# Fitting a nanobody to a Bacteroidota ester cyclase

The surface this nanobody covers is largely hydrophobic. Its target, an ester cyclase from Bacteroidota, presents aromatic and aliphatic side chains from helices and loops, with exposed backbone and a few polar groups among them.

Target sequence: MNKGKLEEFNETNFSPTVLFHMAPENVVGINDARTYYGHFLTGFSSIKFKIKEVFGQGNKLTKHWVFSGVHTGDFFGIPVTDLPVTLQGSTIVRMENGIIMEEQDFFDNLDLLTQLGVY

Starting nanobody: QVQLVESGGGSVQAGGSLRLSCAASGYTSSIILIAWFRQAPGKGDERVAVISRRNSITNYADSVKGRFTISQDNAKNTVYLQMNSLKPEDTALYYCASLGLSDNPLGYSNWGQGTQVTVSS

Predicted complex (target, then binder):
């Protein structure tokens, strides 16, 4: 099982004040970021998270990834559907001295919500 | 922009009932979910109920199952929380939030200011 991004949240990899760009308000700090991504671990089973490619310039990286899983738990209050989800996206990361300072995820929310049956 | 305004809070004795309203205005067609959250003194936020706009699928926190009912009237763009068999531990600031298509990544992007519920022994 890929426990993925949640296990990566620690002060070795992330600034304690790491900034995650989200709308309408950003998430600041490792603990709030763990809470957000924890929804995916709670909501899905058989999770696979694959980095397809990474490229960077200077202190920024872009990751192209695929997430898949089966909706077997609570996900933002959406009742269990047992439907499979496959979601592609990218993440822009800013680093300083090997420490992640900022992240922003990009993926198709409409596609996700449609696969979950609420759109 | 979506705006959310709560109403219906107040004081009630244990065992009583209250009905909260969350009125949505603005670009309400973008709303996928509306949820009720509560903030009790000395505790973190708790999501107590969620409803999906398009198909009225609901979810409840274990702490309120069987006592609270979330519902909606789409003609009025309003979501309700019927709170029955209230207990002193239900005392909190109750507020609604919406999750919409424009959230990046997913998250509740619009928040109401809240309405206070106080349950006396």
């Amino acid at each position: 099982m890929n426990k993925g991004k949640l296990e990566e949240f620690n002060e070795t990899n992330f600034s304690p004040t790491v900034l995650f760009h989200m709308a309408p308000e950003n998430v600041v700090g490792i603990n709030d970021a763990r809470t957000y991504y924890g929804h995916f671990l709670t909501g899905f089973s058989s999770i696979k998270f694959k980095i397809k490619e990474v490229f960077g310039q200077g202190n920024k990286l872009t990751k192209h990834w695929v997430f898949s899983g089966v909706h077997t738990g609570d996900f933002f209050g959406i009742p269990v559907t047992d439907l499979p989800v496959t979601l592609q996206g990218s993440t822009i990361v800013r680093m300083e001295n090997g420490i992640i300072m900022e992240e922003q995820d990009f993926f198709d929310n409409l596609d996700l919500l449609t696969q979950l049956g609420v759109y | 922009q979506v705006q959310l305004v709560e109403s219906g809070g107040g004081s009630v004795q244990a065992g009583g009932s209250l009905r909260l309203s969350c009125a949505a205005s603005g670009y309400t067609s973008s709303i996928i979910l509306i949820a009720w959250f509560r903030q009790a003194p000395g505790k973190g936020d708790e999501r107590v109920a969620v409803i999906s706009r398009r198909n009225s699928i609901t979810n409840y926190a274990d702490s309120v199952k069987g006592r609270f009912t979330i519902s909606q009237d789409n003609a009025k763009n309003t979501v309700y929380l019927q709170m029955n068999s209230l207990k002193p531990e239900d005392t909190a600031l109750y507020y609604c939030a919406s999750l919409g298509l424009s959230d990046n990544p997913l998250g509740y992007s619009n928040w109401g200011q809240g309405t206070q519920v106080t349950v006396s022994s």

None of these binders has been made or tested, and all structures and binding effects are computed. Residues are numbered sequentially along each chain, without an antibody numbering scheme.

At the start, all three binding loops (CDR1, CDR2 and CDR3) touch the target, and the nanobody's framework residue Arg47 forms a salt bridge with target Asp74. Each trial mutates the best nanobody so far, called the baseline, and is judged against it.

## Trial 1: Leu106Trp

Leu106Trp, in CDR3, is predicted to boost binding and becomes the baseline. The leucine lies against target Phe75, Phe76, Asn109, Leu112 and Leu113. Tryptophan keeps these neighbours and also reaches target Ile78, while the nanobody shifts and the backbone hydrogen bond to target Tyr36 disappears. The larger ring may compensate by covering more hydrophobic surface.

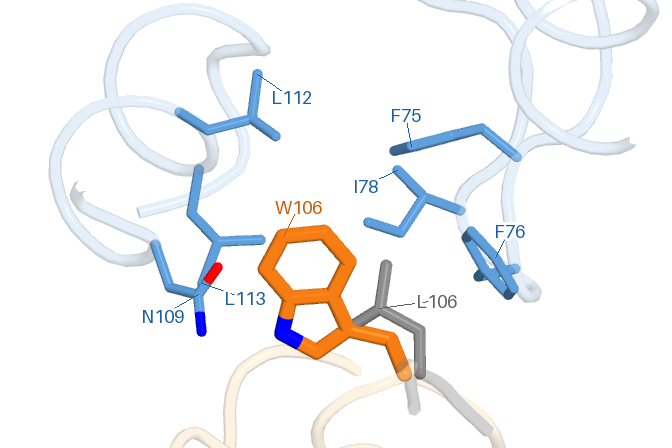
Leu106Trp, with the old side chain gray, the new one orange, and target residues including Phe75, Phe76 and Ile78 blue. Dashes in these pictures mark polar contacts in a single prediction; only those that persist from model to model count as bonds in the text.

## Trial 2: Asn104Arg + Trp106Ile

The CDR3 pair Asn104Arg + Trp106Ile gives a predicted gain, and both mutations are carried forward. The nanobody moves again. Where Asn104 only grazes the target, Arg104 forms a backbone-to-backbone hydrogen bond with target Ala23. Ile106 restores the backbone bond to target Tyr36 and rests against target Phe75, Phe76 and Leu113. Better seating of the loop may outweigh the lost bulk, though this trial cannot divide the credit.

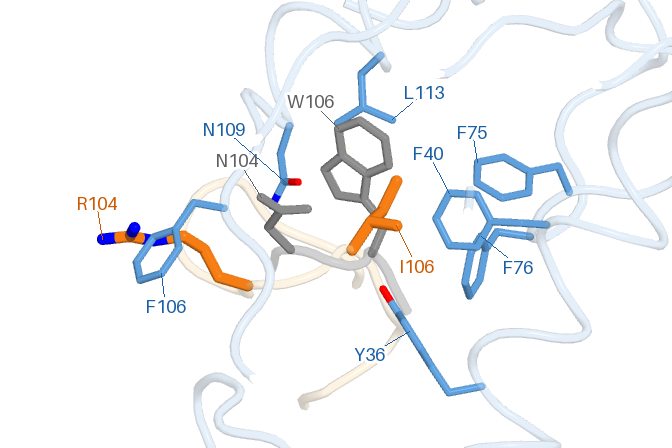
Asn104Arg + Trp106Ile, with the old binder overlaid on the new pose near target Tyr36, Phe75, Phe76 and Leu113.

## Trial 3: Leu101Phe

Leu101Phe is predicted to be tolerated, with no clear change, so the baseline keeps leucine. Either side chain at this CDR3 position touches target Leu110, and binder Ile106 picks up a contact with target Phe107. Leucine apparently supplies enough hydrophobic surface here already.

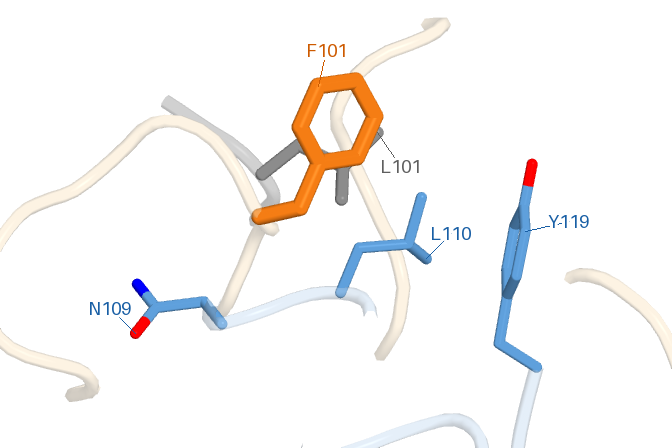
Leu101Phe beside target Asn109, Leu110 and Tyr119.

## Trial 4: Leu33Met

In CDR1, Leu33Met is predicted to diminish binding and is dropped. Leu33 spans target Ile78 and Val118, whereas methionine touches only Ile78. Both side chains are hydrophobic, so leucine's branched shape may be what lets it bridge these target loops.

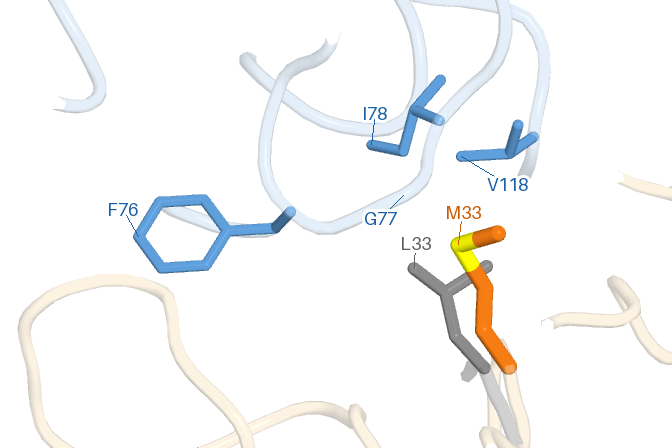
Leu33Met among target Phe76, Gly77, Ile78 and Val118.

## Trial 5: Arg104Ile

Arg104Ile is inferior by the score, and arginine stays. The backbone bond to target Ala23 gives way to isoleucine contacts with target Asn109 and Leu113. The nanobody shifts, rearranging its Arg47 and Val50 along the target loop around Gly77. A hydrophobic residue at 104 may draw CDR3 into a less favorable position.

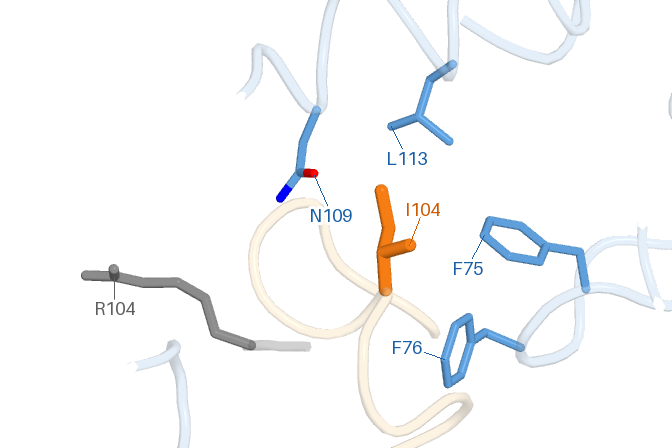
Arg104Ile, with the old binder overlaid on the new pose near target Asn109 and Leu113.

## Trial 6: Ile106Leu

Ile106Leu brings a large predicted loss and is not kept. Leucine still meets target Phe75, Phe76 and Leu113, but the backbone bond to target Tyr36 is gone, and binder Ile57 leaves target Pro79. Since the side chains are isomers, shape is the likely difference: isoleucine branches closer to the backbone and may restrict the loop more usefully.

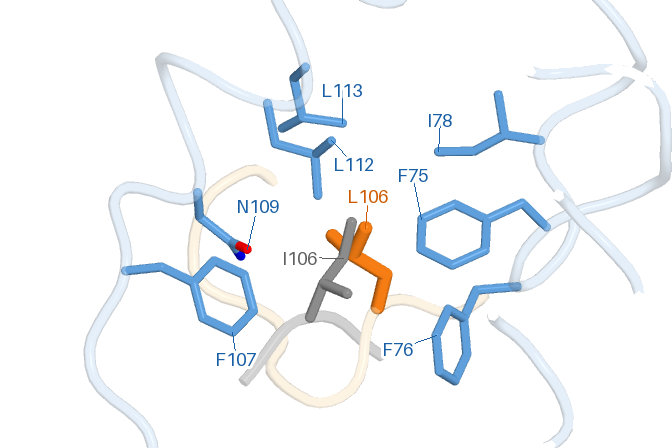
Ile106Leu amid target residues including Phe75, Phe76 and Leu113.

## Trial 7: Leu33Tyr

Leu33Tyr is predicted to be severely damaging, leaving the baseline unchanged. The variant cannot be placed reliably on the target, so there are no new contacts to interpret. A rigid ring with a polar tip may fit poorly where leucine meets target Ile78 and Val118.

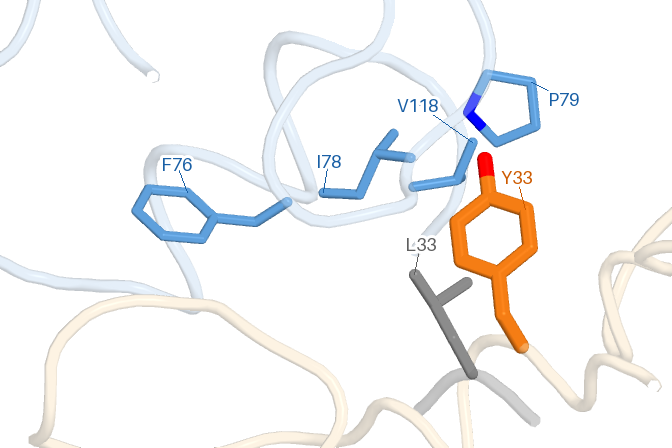
Leu33Tyr with target Phe76, Ile78, Pro79 and Val118.

## Trial 8: Asn55Thr

The CDR2 mutation Asn55Thr is far inferior by the score and is discarded. Threonine preserves the hydrogen bond to the backbone of target Gly117 and adds contact with target Tyr119, so the local contacts do not explain the result. Farther away, binder Arg47 and Val50 rearrange and binder Ile57 loses target Pro79, which may contribute.

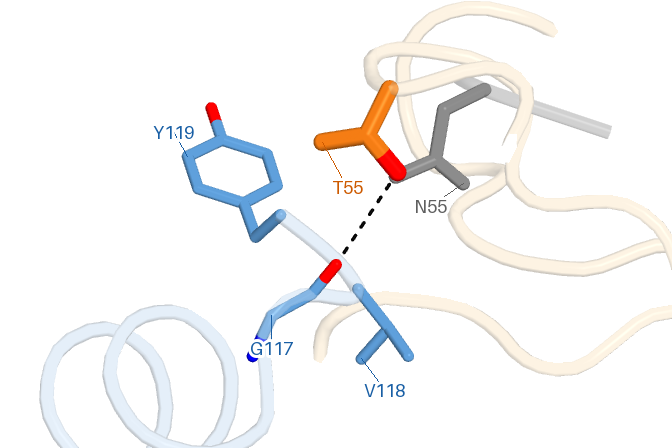
Asn55Thr next to target Gly117, Val118 and Tyr119.

## Trial 9: Arg104Tyr

Arg104Tyr is predicted to diminish binding sharply, so arginine remains. Tyrosine leans on target Asn109 and lacks the backbone bond to target Ala23. As the nanobody moves, its Ile32 loses target Leu113. Like isoleucine at this position, tyrosine seems to find local packing at the expense of the wider fit.

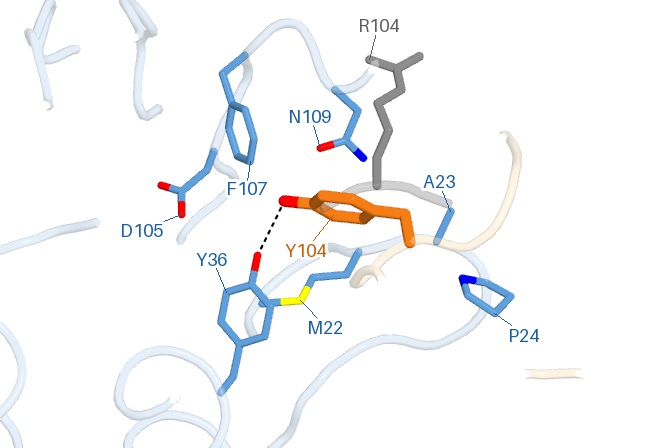
Arg104Tyr near target Ala23, Tyr36, Phe107 and Asn109.

## Trial 10: Val50Ile + Arg54Leu

Together, Val50Ile + Arg54Leu produce a large predicted loss, and neither CDR2 mutation is retained. In the baseline, Val50 sits against target Gly77 and Arg54 against target Tyr119. The variant yields no dependable model of the complex. Isoleucine could crowd the target backbone at the glycine, but either mutation might be responsible.

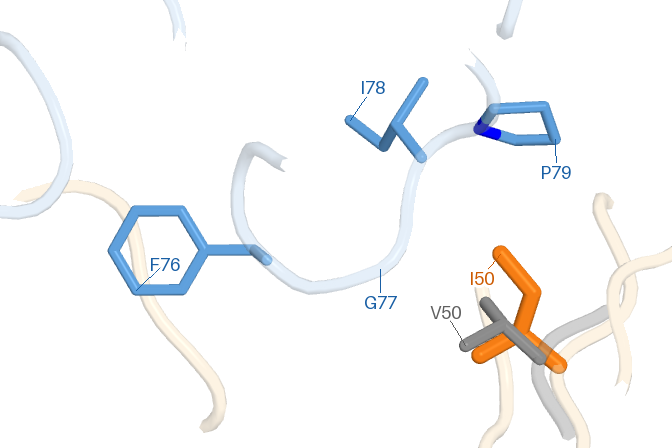
Val50Ile beside target Phe76, Gly77, Ile78 and Pro79.

## Trial 11: Leu33Phe + Leu101Phe

Leu33Phe + Leu101Phe is predicted to be highly damaging and is set aside. Its position on the target is too uncertain to assign contacts. Because Leu101Phe alone is tolerated on this baseline, suspicion falls on Phe33, which, like tyrosine, may be too bulky for the space beside target Ile78 and Val118.

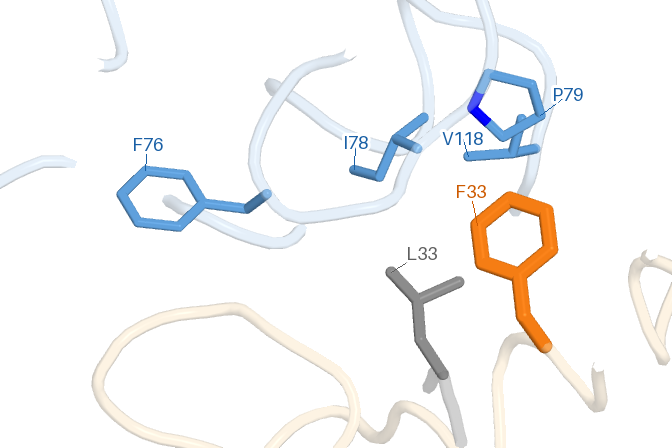
Leu33Phe with target Phe76, Ile78, Pro79 and Val118.

## Trial 12: Leu33Val + Gly107Ala

With Leu33Val + Gly107Ala, the predicted loss is large and the baseline stands. The shorter valine loses target Ile78 and Val118 and only brushes target Gly77 and Pro79. In CDR3, binder Gly107 skims target Phe76, while its alanine replacement finds no consistent partner. Binder Leu101 also trades target Leu110 for Tyr119. Insufficient reach at 33 is plausible, but the added methyl at 107 could also disturb the loop.

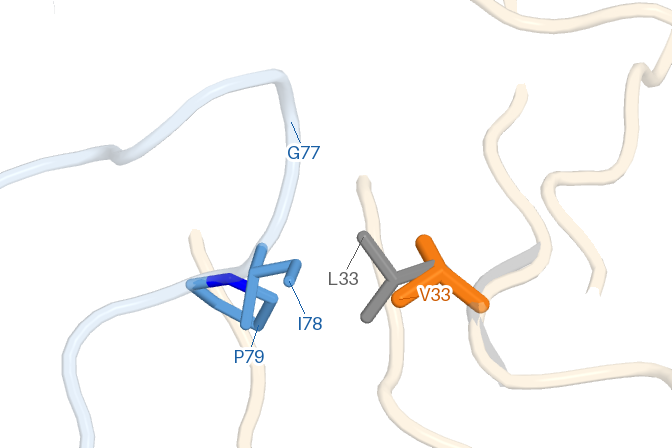
Leu33Val, with the old binder overlaid on the new pose near target Gly77, Ile78 and Pro79.

## Trial 13: Val50Pro + Thr58Ile

Val50Pro + Thr58Ile, both in CDR2, is far inferior by the score and goes no further. Baseline Val50 contacts target Gly77, Thr58 makes only glancing contact with target Pro79, and no trustworthy arrangement emerges for the variant. Proline removes a backbone hydrogen-bond donor and could distort the local fold, though its effect is not isolated here.

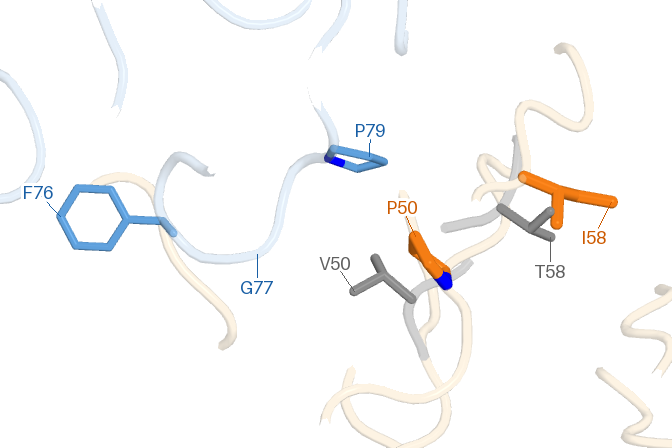
Val50Pro + Thr58Ile alongside target Phe76, Gly77 and Pro79.

## Trial 14: Arg54Phe

Arg54Phe is predicted to be advantageous and joins the baseline. Both side chains lie against target Tyr119, but phenylalanine offers an aromatic partner with no charge to bury, which may suit that ring better.

CDR3 also changes. The backbones of binder Gly100 and Leu101 gain hydrogen bonds to target Asn109. Binder Ile106 gives up its backbone bond to target Tyr36 and takes over from binder Pro105 in touching target Phe107. Some of the predicted gain may come from this rearrangement.

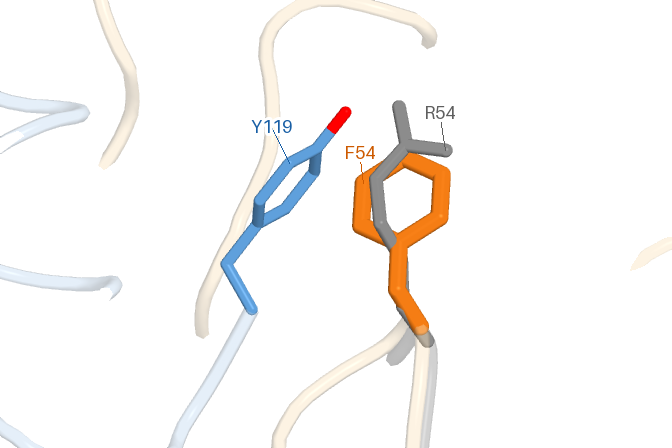
Arg54Phe beside target Tyr119.

## Trial 15: Ile106Ser

Ile106Ser is predicted to diminish binding greatly and is rejected. In the current baseline, Ile106 nestles among target Tyr36, Phe40, Phe107, Asn109 and Leu113. Serine instead hydrogen-bonds to the backbone of target Ala23, the nanobody shifts, and binder Asp103 loses its backbone bond to target Asn109. A small polar side chain probably cannot replace the hydrophobic packing.

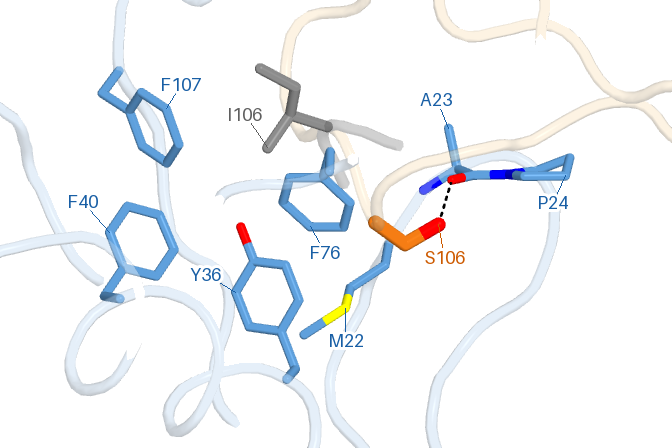
Ile106Ser near target Ala23, Tyr36, Phe40 and Phe107.

## Trial 16: Ile106Leu

Ile106Leu, now with Phe54 present, again gives a large predicted loss, so isoleucine stays. This time the complex is too uncertain to show what replaces isoleucine's contacts with the target's aromatic cluster. The same outcome on two baselines suggests that matching size and hydrophobicity is not enough.

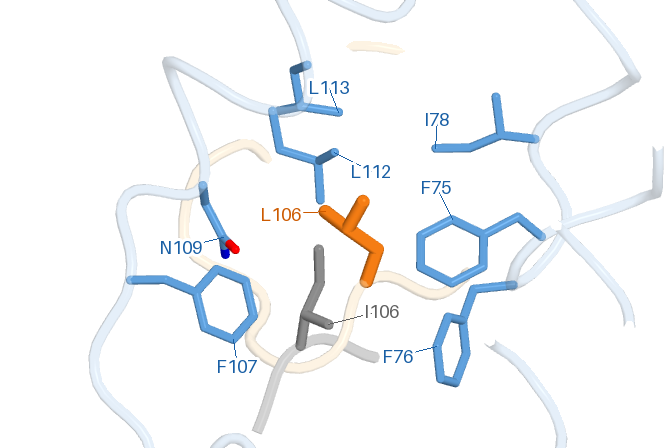
Ile106Leu with target residues including Phe75, Phe76, Phe107 and Leu113.

## Trial 17: Ile57Pro + Ile106Thr

Ile57Pro + Ile106Thr is predicted to be very damaging, and neither mutation is adopted. Baseline Ile57, in CDR2, rests on target Pro79, while the variant has no reliable placement. Threonine keeps isoleucine's branching at 106 but brings a hydroxyl to a mostly nonpolar site, and proline may strain CDR2. Either or both could account for the loss.

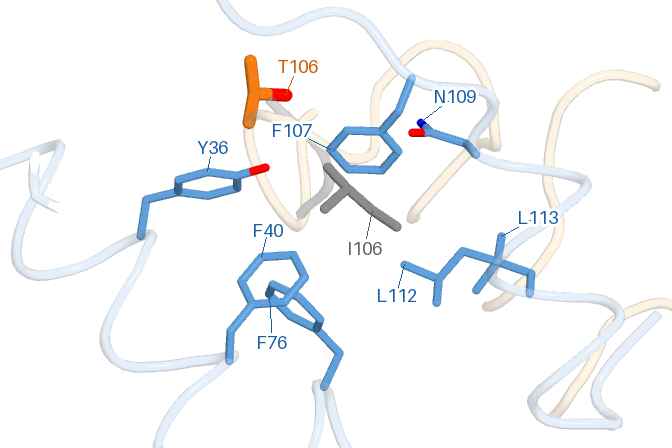
Ile106Thr, with the variant overlaid on the earlier design's pose near target Tyr36, Phe40, Phe107 and Leu113.

## Trial 18: Arg104Asn

The reversion Arg104Asn is far inferior by the score, and arginine is retained. In this baseline, Arg104 merely grazes target Asp105. Asparagine recovers the backbone bond to target Ala23, yet binder Gly100 and Leu101 lose their bonds to target Asn109, and binder Asn55 loses target Val118. The Ala23 bond alone therefore cannot explain the preferences at 104. Arginine may act indirectly, through loop conformation or long-range attraction to the aspartate.

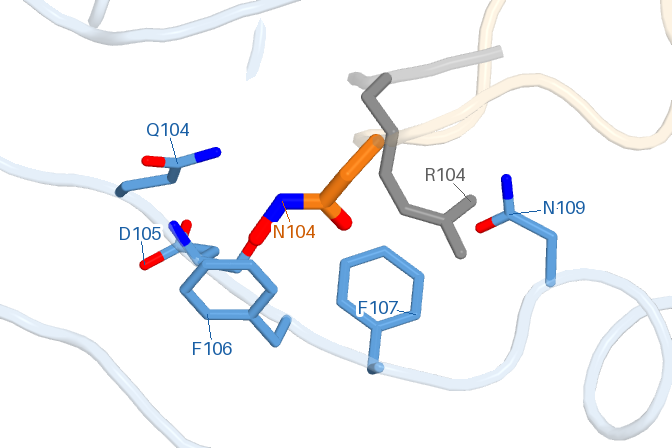
Arg104Asn near target Asp105, Phe107 and Asn109.

## Trial 19: Tyr108Arg

Tyr108Arg, in CDR3, causes a large predicted loss and is not carried forward. Tyr108 both lies against target Phe76 and hydrogen-bonds to its backbone. The variant cannot be positioned with confidence, but a flexible, charged arginine seems a poor substitute for a ring that does both jobs.

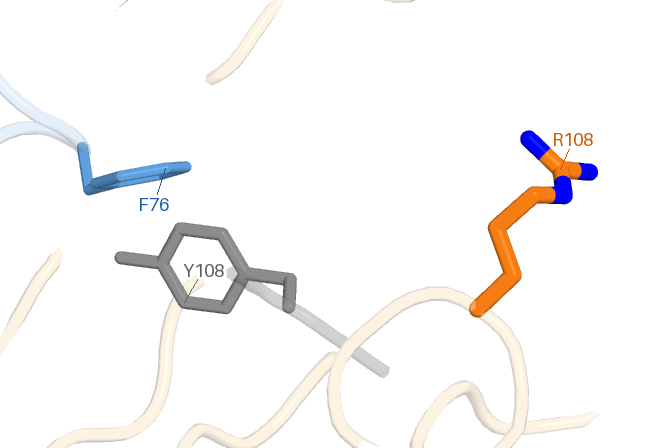
Tyr108Arg, with the variant overlaid on the earlier design's pose beside target Phe76.

## The final design

The best design is the one from trial 14, which carries Arg54Phe + Asn104Arg + Leu106Ile relative to the start. It is far superior to the starting nanobody by the score, and its interface is predicted with confidence.

Final nanobody: QVQLVESGGGSVQAGGSLRLSCAASGYTSSIILIAWFRQAPGKGDERVAVISRFNSITNYADSVKGRFTISQDNAKNTVYLQMNSLKPEDTALYYCASLGLSDRPIGYSNWGQGTQVTVSS

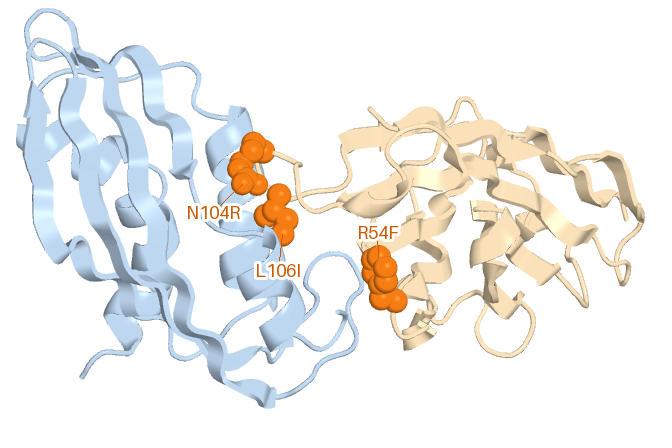
The final complex, with the target pale blue, the binder pale orange, and binder Phe54, Arg104 and Ile106 as orange spheres.

## What this target wants from a binder

The predictions favor hydrophobic side chains of particular shapes. At binder position 106, they favor isoleucine against target Tyr36, Phe40, Phe107 and Leu113, with leucine and serine far behind. At 33, they favor leucine bridging target Ile78 and Val118. At 54, phenylalanine is preferred to arginine beside target Tyr119. Position 101 is more forgiving, accepting leucine or phenylalanine against target Leu110.

Many of the modelled polar contacts involve backbone. The CDR3 backbone at 100, 101 and 103 bonds to target Asn109, while binder Asn55 and Tyr108 bond to the backbones of target Gly117 and Phe76, respectively. The predictions favor keeping that asparagine and tyrosine, along with arginine at 104 despite its scant direct contact. The salt bridge from binder Arg47 to target Asp74 is present in both the starting and final designs, though no trial mutates it.

The predictions argue against methionine or aromatic rings at 33, against isoleucine, tyrosine or asparagine at 104, and against threonine at 55 or arginine at 108. Proline at 50 or 57 and valine at 33 also look unpromising, although each appears only with another mutation. Overall, they favor side chains that fit their own site while leaving the rest of the nanobody well seated, since a new local contact often comes with losses elsewhere.